The target is the flagellar assembly factor FliW from Kineococcus.

Target sequence: MSIASDTKPKIEFVSPLMGFDQHTAFEIEALDDDGMFFTMQSTSDPSLRLVLADPQPFYPDYDAVIDGDTAKSLQIEDEGDGAILAIVNMAQGMEKATMNLFAPIVVNPKAHRAVQAMLYGEDHPLDAPLNPPAS

Starting minibinder sequence: DEEERRRIILLLSFMVAFINFIIREAEEVSDDEEAREIIEELKEIKEDLKEILKDPKKIKRVKPEVLDYIIRILRRSEDIVEERIWEKEKKQ

Predicted starting complex, target first:
Amino acid sequence: MSIASDTKPKIEFVSPLMGFDQHTAFEIEALDDDGMFFTMQSTSDPSLRLVLADPQPFYPDYDAVIDGDTAKSLQIEDEGDGAILAIVNMAQGMEKATMNLFAPIVVNPKAHRAVQAMLYGEDHPLDAPLNPPAS
Amino acid sequence: DEEERRRIILLLSFMVAFINFIIREAEEVSDDEEAREIIEELKEIKEDLKEILKDPKKIKRVKPEVLDYIIRILRRSEDIVEERIWEKEKKQ
């Protein structure tokens, strides 16, 4: 599956993104050739623009378990139908950027549907560093 | 050192993505001369980073001070672009 092959697919959230109840429709656009980073911009308020990252390259052991009701609401039929993306927080500069592994965005780009999943019961951090210090 | 090289690759990839993010914002204020200069400068840095990413030997030779220098350029560029966007919105 590749979100990066489409220029600006419109995605509809089946439930409002936390903190942005008035914004359900977004456009997602790739920020790199390898499909690691994306923008997600509200169609009703262009000033609302989020950066999303694929957590897999940064945290290979990350496993977001999406329940069956969520998969059904997104029309996910096969594992390849969905993508897991984390919201990136760059408020303290890019060198201190973090990703929210607790509440990822689950996207079905073919069905144009998304939701923010809250992964209760797992110990996933809200602020996982993109560039952790060297051990 | 394989883990260190992987972290450098991820950082460079994030830099390329962040450059594209800044360029898209700067295009909103493309009538501003400084914003146009930022777009052109960042395009050059992006091409250099992409060339480094394609060659494992160049990745091994990336020095931390070069990374810090690029980060400072990107931070300054984003600050300028955001200020120009805010100024444009304020005049409306």

All structures and outcomes here are computed, so each verdict comes from a prediction rather than an assay.

## Trial 1: Arg24Ile

Binder Arg24 lies against target Glu29 and Leu31, forming a salt bridge with Glu29 and a hydrogen bond to the Ala30 backbone. How would Arg24Ile change engagement with the target?

Prediction: It strengthens engagement, and the variant becomes the incumbent. Ile24 only grazes target Glu29, Leu31, Thr39 and Arg49, and binder Phe21 loses contact with Thr39. Removing a positive charge near Arg49 may outweigh the lost bonds.

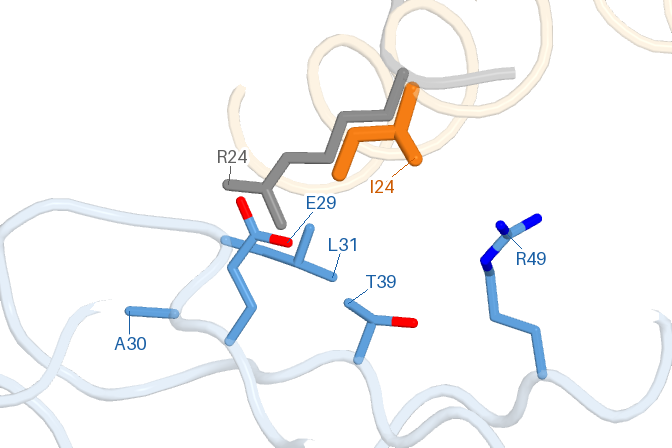
Arg24Ile, with the old side chain gray, the new one orange, and target Glu29, Leu31 and Arg49 among the residues in blue. Only one of the repeated predictions is pictured each time, with dashes for its possible hydrogen bonds; the discussion ignores those that don't recur across predictions.

## Trial 2: Phe14Ile

Binder Phe14 nestles among target Phe37, Met90, Met94, Ala97 and Leu130. Does Phe14Ile make this a weaker binder?

Prediction: Yes, weaker, so Phe14 stays. Isoleucine reaches target Phe58 but loses Met90 and Ala97, while binder Ala17 loses target Leu31. The aromatic ring probably fills this hydrophobic pocket better than a smaller, branched side chain.

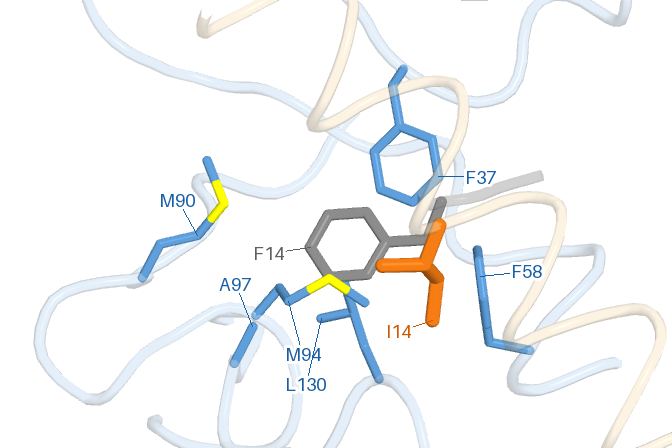
Phe14Ile among target Phe37, Phe58, Met90, Met94, Ala97 and Leu130.

## Trial 3: Glu28Asp

Binder Glu28 forms a salt bridge with target Arg49. Is Glu28Asp beneficial, detrimental or neutral?

Prediction: Neutral, and the incumbent stands. Aspartate keeps the bridge, suggesting that either acid is long enough.

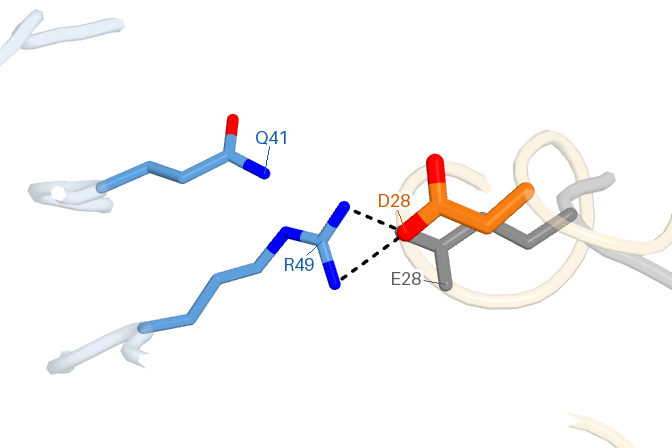
Glu28Asp beside target Gln41 and Arg49.

## Trial 4: Arg7Trp

Binder Arg7 brushes target Pro133, Ala134 and Ser135. Which binds more strongly, Arg7Trp or the incumbent?

Prediction: Neither; they look equivalent, and Arg7 stays. Tryptophan rests on target Pro132, but this end of the chain may be too exposed to reward a large ring.

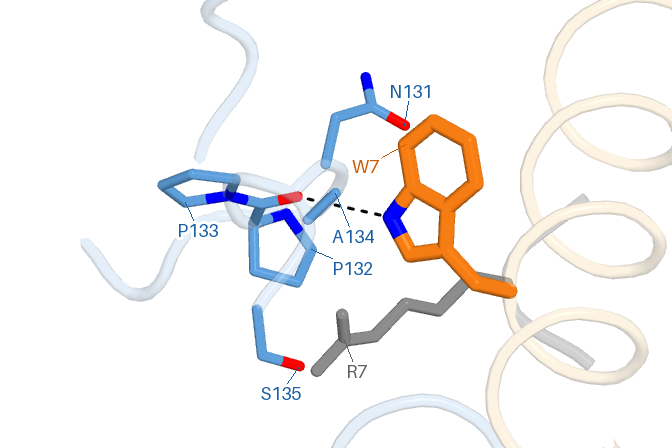
Arg7Trp beside target Asn131 through Ser135.

## Trial 5: Arg75Asp

Arg75, on the binder's fourth helix, forms a salt bridge with target Glu95. How would Arg75Asp change engagement?

Prediction: It strengthens engagement and is carried forward. Asp75 gives up the bridge, settles against target Gly93 and hydrogen-bonds to the Met94 backbone. Binder Arg7 gains a hydrogen bond to the target's Pro132 backbone, while binder Ile71 loses target Glu95. A short carboxylate plausibly suits this loop because it can accept a backbone hydrogen bond at close range.

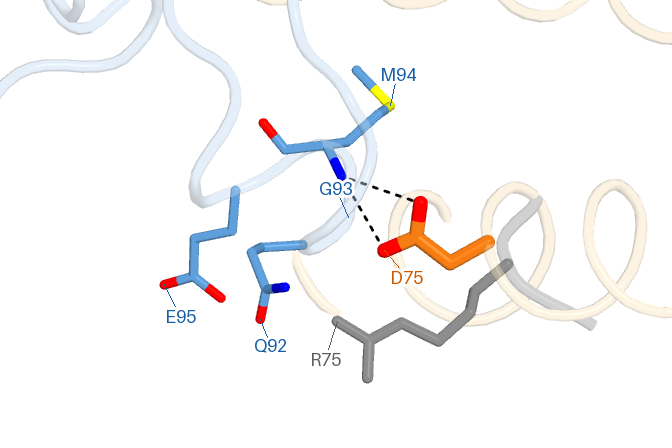
Arg75Asp beside target Gln92, Gly93, Met94 and Glu95.

## Trial 6: Asp75Pro

Binder Asp75 now contacts target Gly93 and the Met94 backbone. Does Asp75Pro weaken binding?

Prediction: Yes, greatly, so Asp75 stays. Proline makes no lasting contact, and binder Leu74 loses target Met94, although binder Leu11 and Ile71 gain target Asn131 and Glu95, respectively. Proline cannot supply the side-chain hydrogen bond and may also distort the helix.

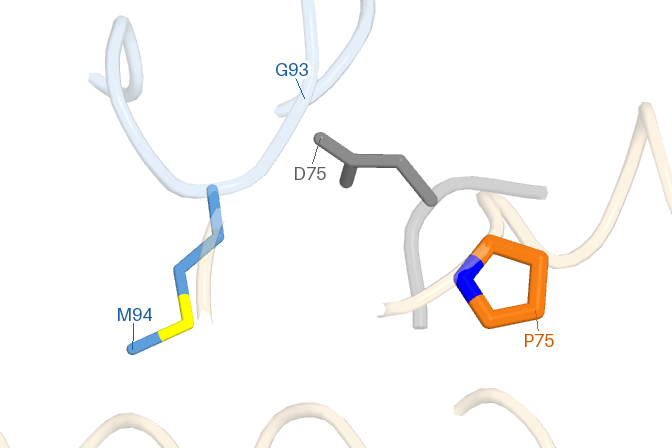
Asp75Pro beside target Gly93 and Met94.

## Trial 7: Ile8Thr/Lys63Ser

Neither Ile8, in the binder's first helix, nor Lys63, in a binder loop, steadily touches the target. Is Ile8Thr/Lys63Ser beneficial, detrimental or neutral?

Prediction: Beneficial, and both replacements join the incumbent. Neither new residue engages the target, so contacts do not explain the gain, and neither can be credited alone.

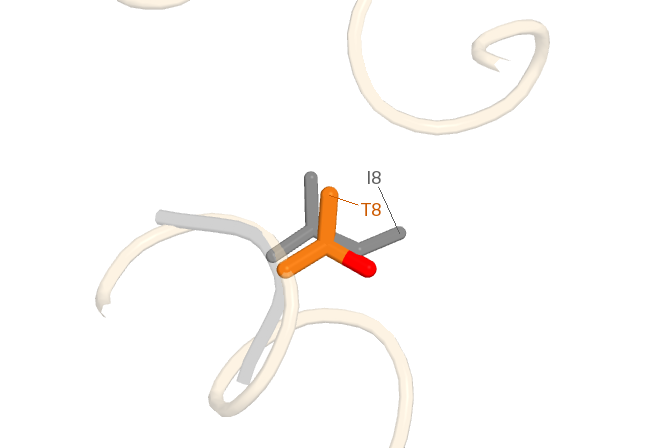
Ile8Thr, with no target residue near enough to draw.

## Trial 8: Arg7Phe/Asp75Ile

Binder Arg7 touches target Ala134 and hydrogen-bonds to the Pro132 backbone. Binder Asp75 lies against target Gly93 and Met94, bonding to the latter's backbone. Which binds more strongly, Arg7Phe/Asp75Ile or the incumbent?

Prediction: The incumbent, by far, and it is retained. Phe7 only skims target Pro132 and Ile75 has no stable partner, though binder Asn20 gains contact with target Leu31. Both hydrogen bonds disappear. Earlier trials suggest that position 75 is the more sensitive, but this pair cannot separate the effects.

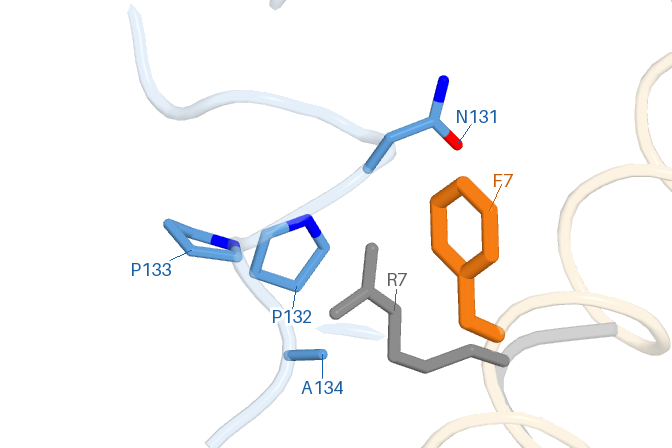
Arg7Phe beside target Asn131 through Ala134.

## Trial 9: Ser13Asn/Ala17Leu

Binder Ser13 touches target Met36, and binder Ala17 sits against target Leu31 and Phe37. How would Ser13Asn/Ala17Leu change engagement?

Prediction: It weakens engagement sharply, and the pair is dropped. The binder cannot be placed reliably, so its new contacts are unknown. Leucine may crowd a space suited to alanine, though asparagine could also contribute.

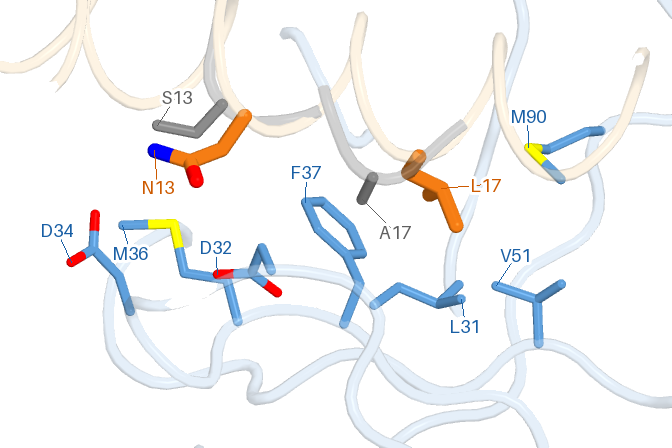
Ser13Asn/Ala17Leu near target Leu31, Asp34, Met36 and Phe37.

## Trial 10: Lys50Tyr

Lys50, on the binder's second helix, lightly touches target Asp33. Does Lys50Tyr make this a weaker binder?

Prediction: No, binding is about unchanged, and Lys50 stays. Tyrosine meets Asp33 just as faintly, suggesting a peripheral position. Binder Arg7 loses its hydrogen bond to target Pro132 without evident cost.

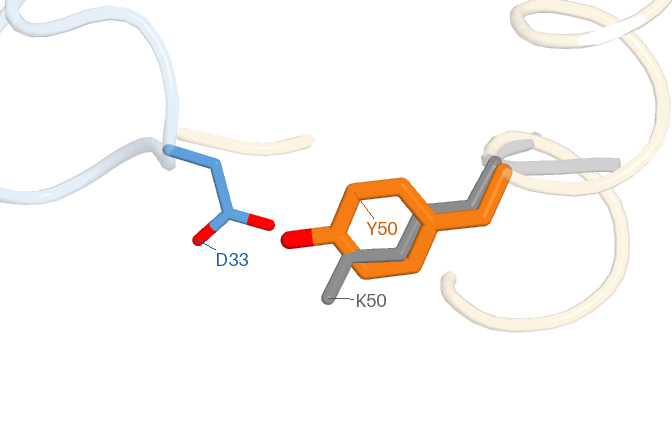
Lys50Tyr beside target Asp33.

## Trial 11: Arg6Tyr

Binder Arg6 hydrogen-bonds to the backbone of target Pro57. Is Arg6Tyr beneficial, detrimental or neutral?

Prediction: Neutral, so the incumbent keeps Arg6. Tyrosine bonds to the same backbone, which suggests that the positive charge is dispensable.

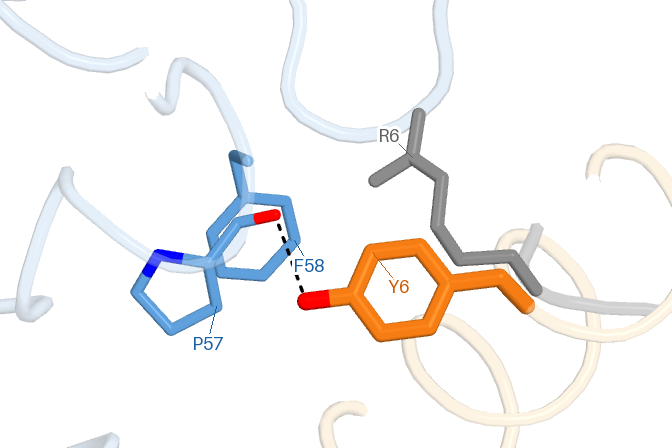
Arg6Tyr beside target Pro57 and Phe58.

## Trial 12: Leu11Ile/Ile24Lys

Binder Leu11 grazes target Met94, while binder Ile24 skims target Glu29, Leu31, Thr39 and Arg49. Which binds more strongly, Leu11Ile/Ile24Lys or the incumbent?

Prediction: The incumbent binds more strongly and remains. Ile11 meets target Asn131, and Lys24 restores the salt bridge to target Glu29. As in trial 1, a positive charge near Arg49 may be unfavorable, but the effect of Leu11Ile cannot be separated out.

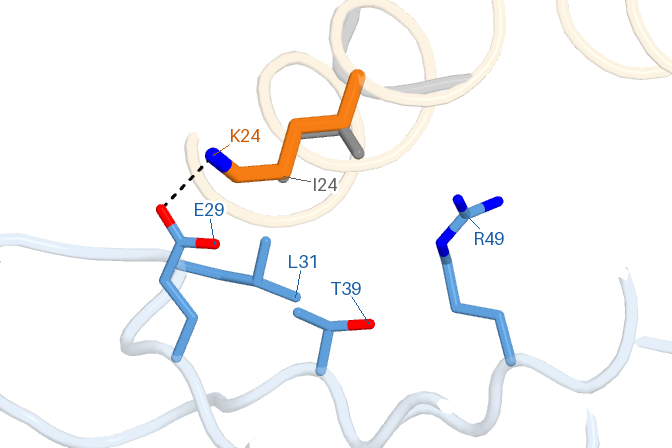
Ile24Lys beside target Glu29, Leu31, Thr39 and Arg49.

## Trial 13: Arg7Asn

Binder Arg7 rests on target Ala134 and hydrogen-bonds to the Pro132 backbone. How would Arg7Asn change engagement?

Prediction: It leaves engagement essentially unchanged and is not adopted. Asparagine retains only a glancing contact with Pro132. Together with Arg7Trp, this implies that the target's tail contributes little here.

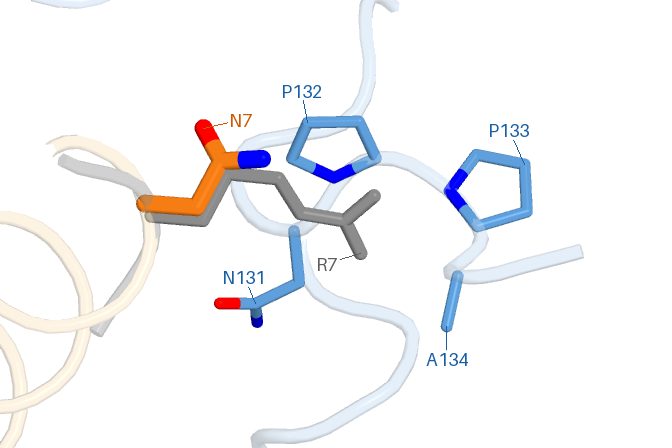
Arg7Asn beside target Asn131 through Ala134.

## Trial 14: Val16Ala

Binder Val16 makes only slight contact with target Leu31. Does Val16Ala make this a weaker binder?

Prediction: Yes, much weaker, so Val16 stays. Alanine has no persistent contact. Binder Ala17 loses target Leu31 as binder Asn20 gains it, binder Ile71 trades target Met94 for Glu95, and binder Asp68 no longer sits near that like charge. These scattered changes suggest that valine helps seat the helices; its own contact hardly explains the loss.

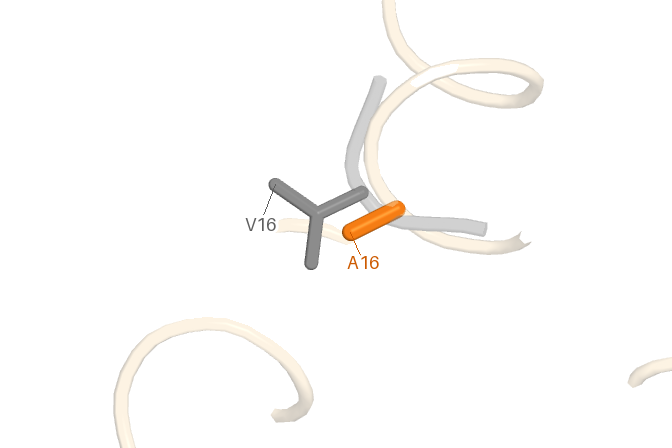
Val16Ala, with no target residue close enough to show.

## Trial 15: Leu10Thr/Ala17Met

Binder Leu10 lies against target Pro57 and Phe58, and binder Ala17 against target Leu31 and Phe37. Is Leu10Thr/Ala17Met beneficial, detrimental or neutral?

Prediction: Strongly detrimental, and the incumbent stands. Both positions keep their partners and Met17 adds target Val51, but binder Phe21 loses target Leu31. Bulk at 17 may wedge the surfaces apart, consistent with trial 9, while polar threonine may suit its hydrophobic neighbors poorly. Neither effect is isolated.

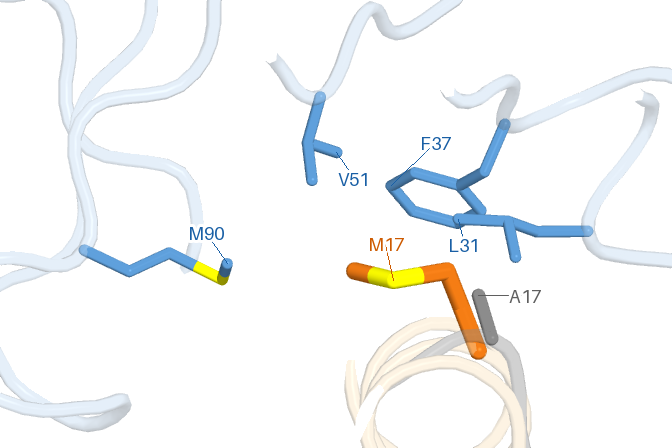
Ala17Met among target Leu31, Phe37, Val51 and Met90.

## Trial 16: Ser13Lys/Phe18Ile/Glu89Arg

Binder Ser13 touches target Met36, binder Phe18 rests on target Met90 and Met94, and binder Glu89 brushes target Ser47. Which binds more strongly, Ser13Lys/Phe18Ile/Glu89Arg or the incumbent?

Prediction: The variant appears stronger and becomes the incumbent. Lys13 keeps Met36 and adds a salt bridge to target Asp34, while Ile18 retains both methionines. Arg89 lies along target Pro46 and Ser47, hydrogen-bonding to the Pro46 backbone. Binder Met15 and Ile71 lose target Met94. The new polar contacts may outweigh those losses, but the gain belongs to the three replacements together.

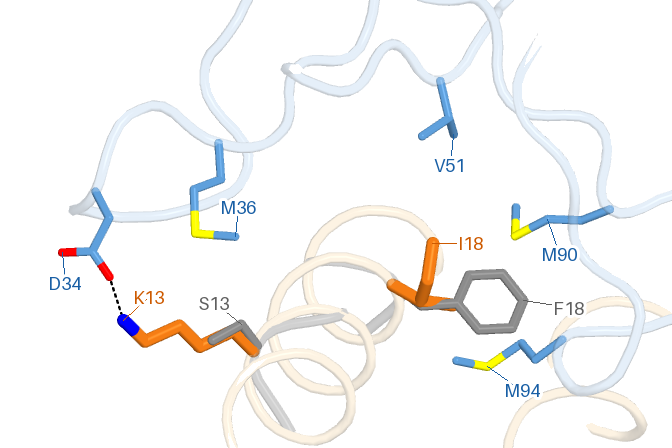
Ser13Lys/Phe18Ile beside target Asp34, Met36, Val51, Met90 and Met94.

## The resulting design

The best design carries Ile8Thr/Ser13Lys/Phe18Ile/Arg24Ile/Lys63Ser/Arg75Asp/Glu89Arg. It is predicted to bind far better than the start, with a confidently modelled interface.

Final sequence: DEEERRRTILLLKFMVAIINFIIIEAEEVSDDEEAREIIEELKEIKEDLKEILKDPKKIKRVSPEVLDYIIRILDRSEDIVEERIWEKRKKQ

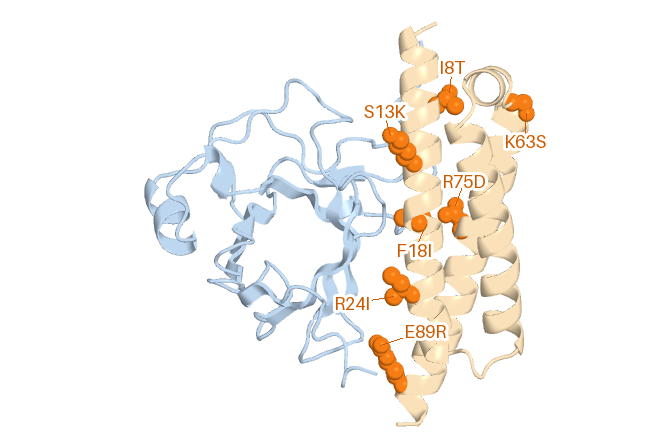
The final complex, with the target pale blue, the binder pale orange and side chains that differ from the start as orange spheres.

The predictions favor a hydrophobic face on the binder's first helix. Aromatic Phe14 fills the pocket around target Phe37, Met90 and Met94, and small Ala17 fits against target Leu31 and Phe37. Binder Leu10, Ile18 and Phe21 extend this face, though none was varied alone. Valine is preferred to alanine at 16, and isoleucine to arginine at 24.

Around that face, they favor a short hydrogen-bond acceptor, Asp75, against the target's Met94 backbone. Binder Lys13 and Arg89 add polar contacts with target Asp34 and Pro46, but are supported only in combination with Ile18, just as Thr8 and Ser63 are supported only as a pair. Binder positions 6, 7, 28 and 50 tolerate the single replacements tried.

The predictions argue against trimming Phe14 or Val16 and against proline at 75. Less directly, through paired replacements, they also disfavor isoleucine at 75, threonine at 10, bulk at 17 and lysine at 24, even though that lysine forms a salt bridge.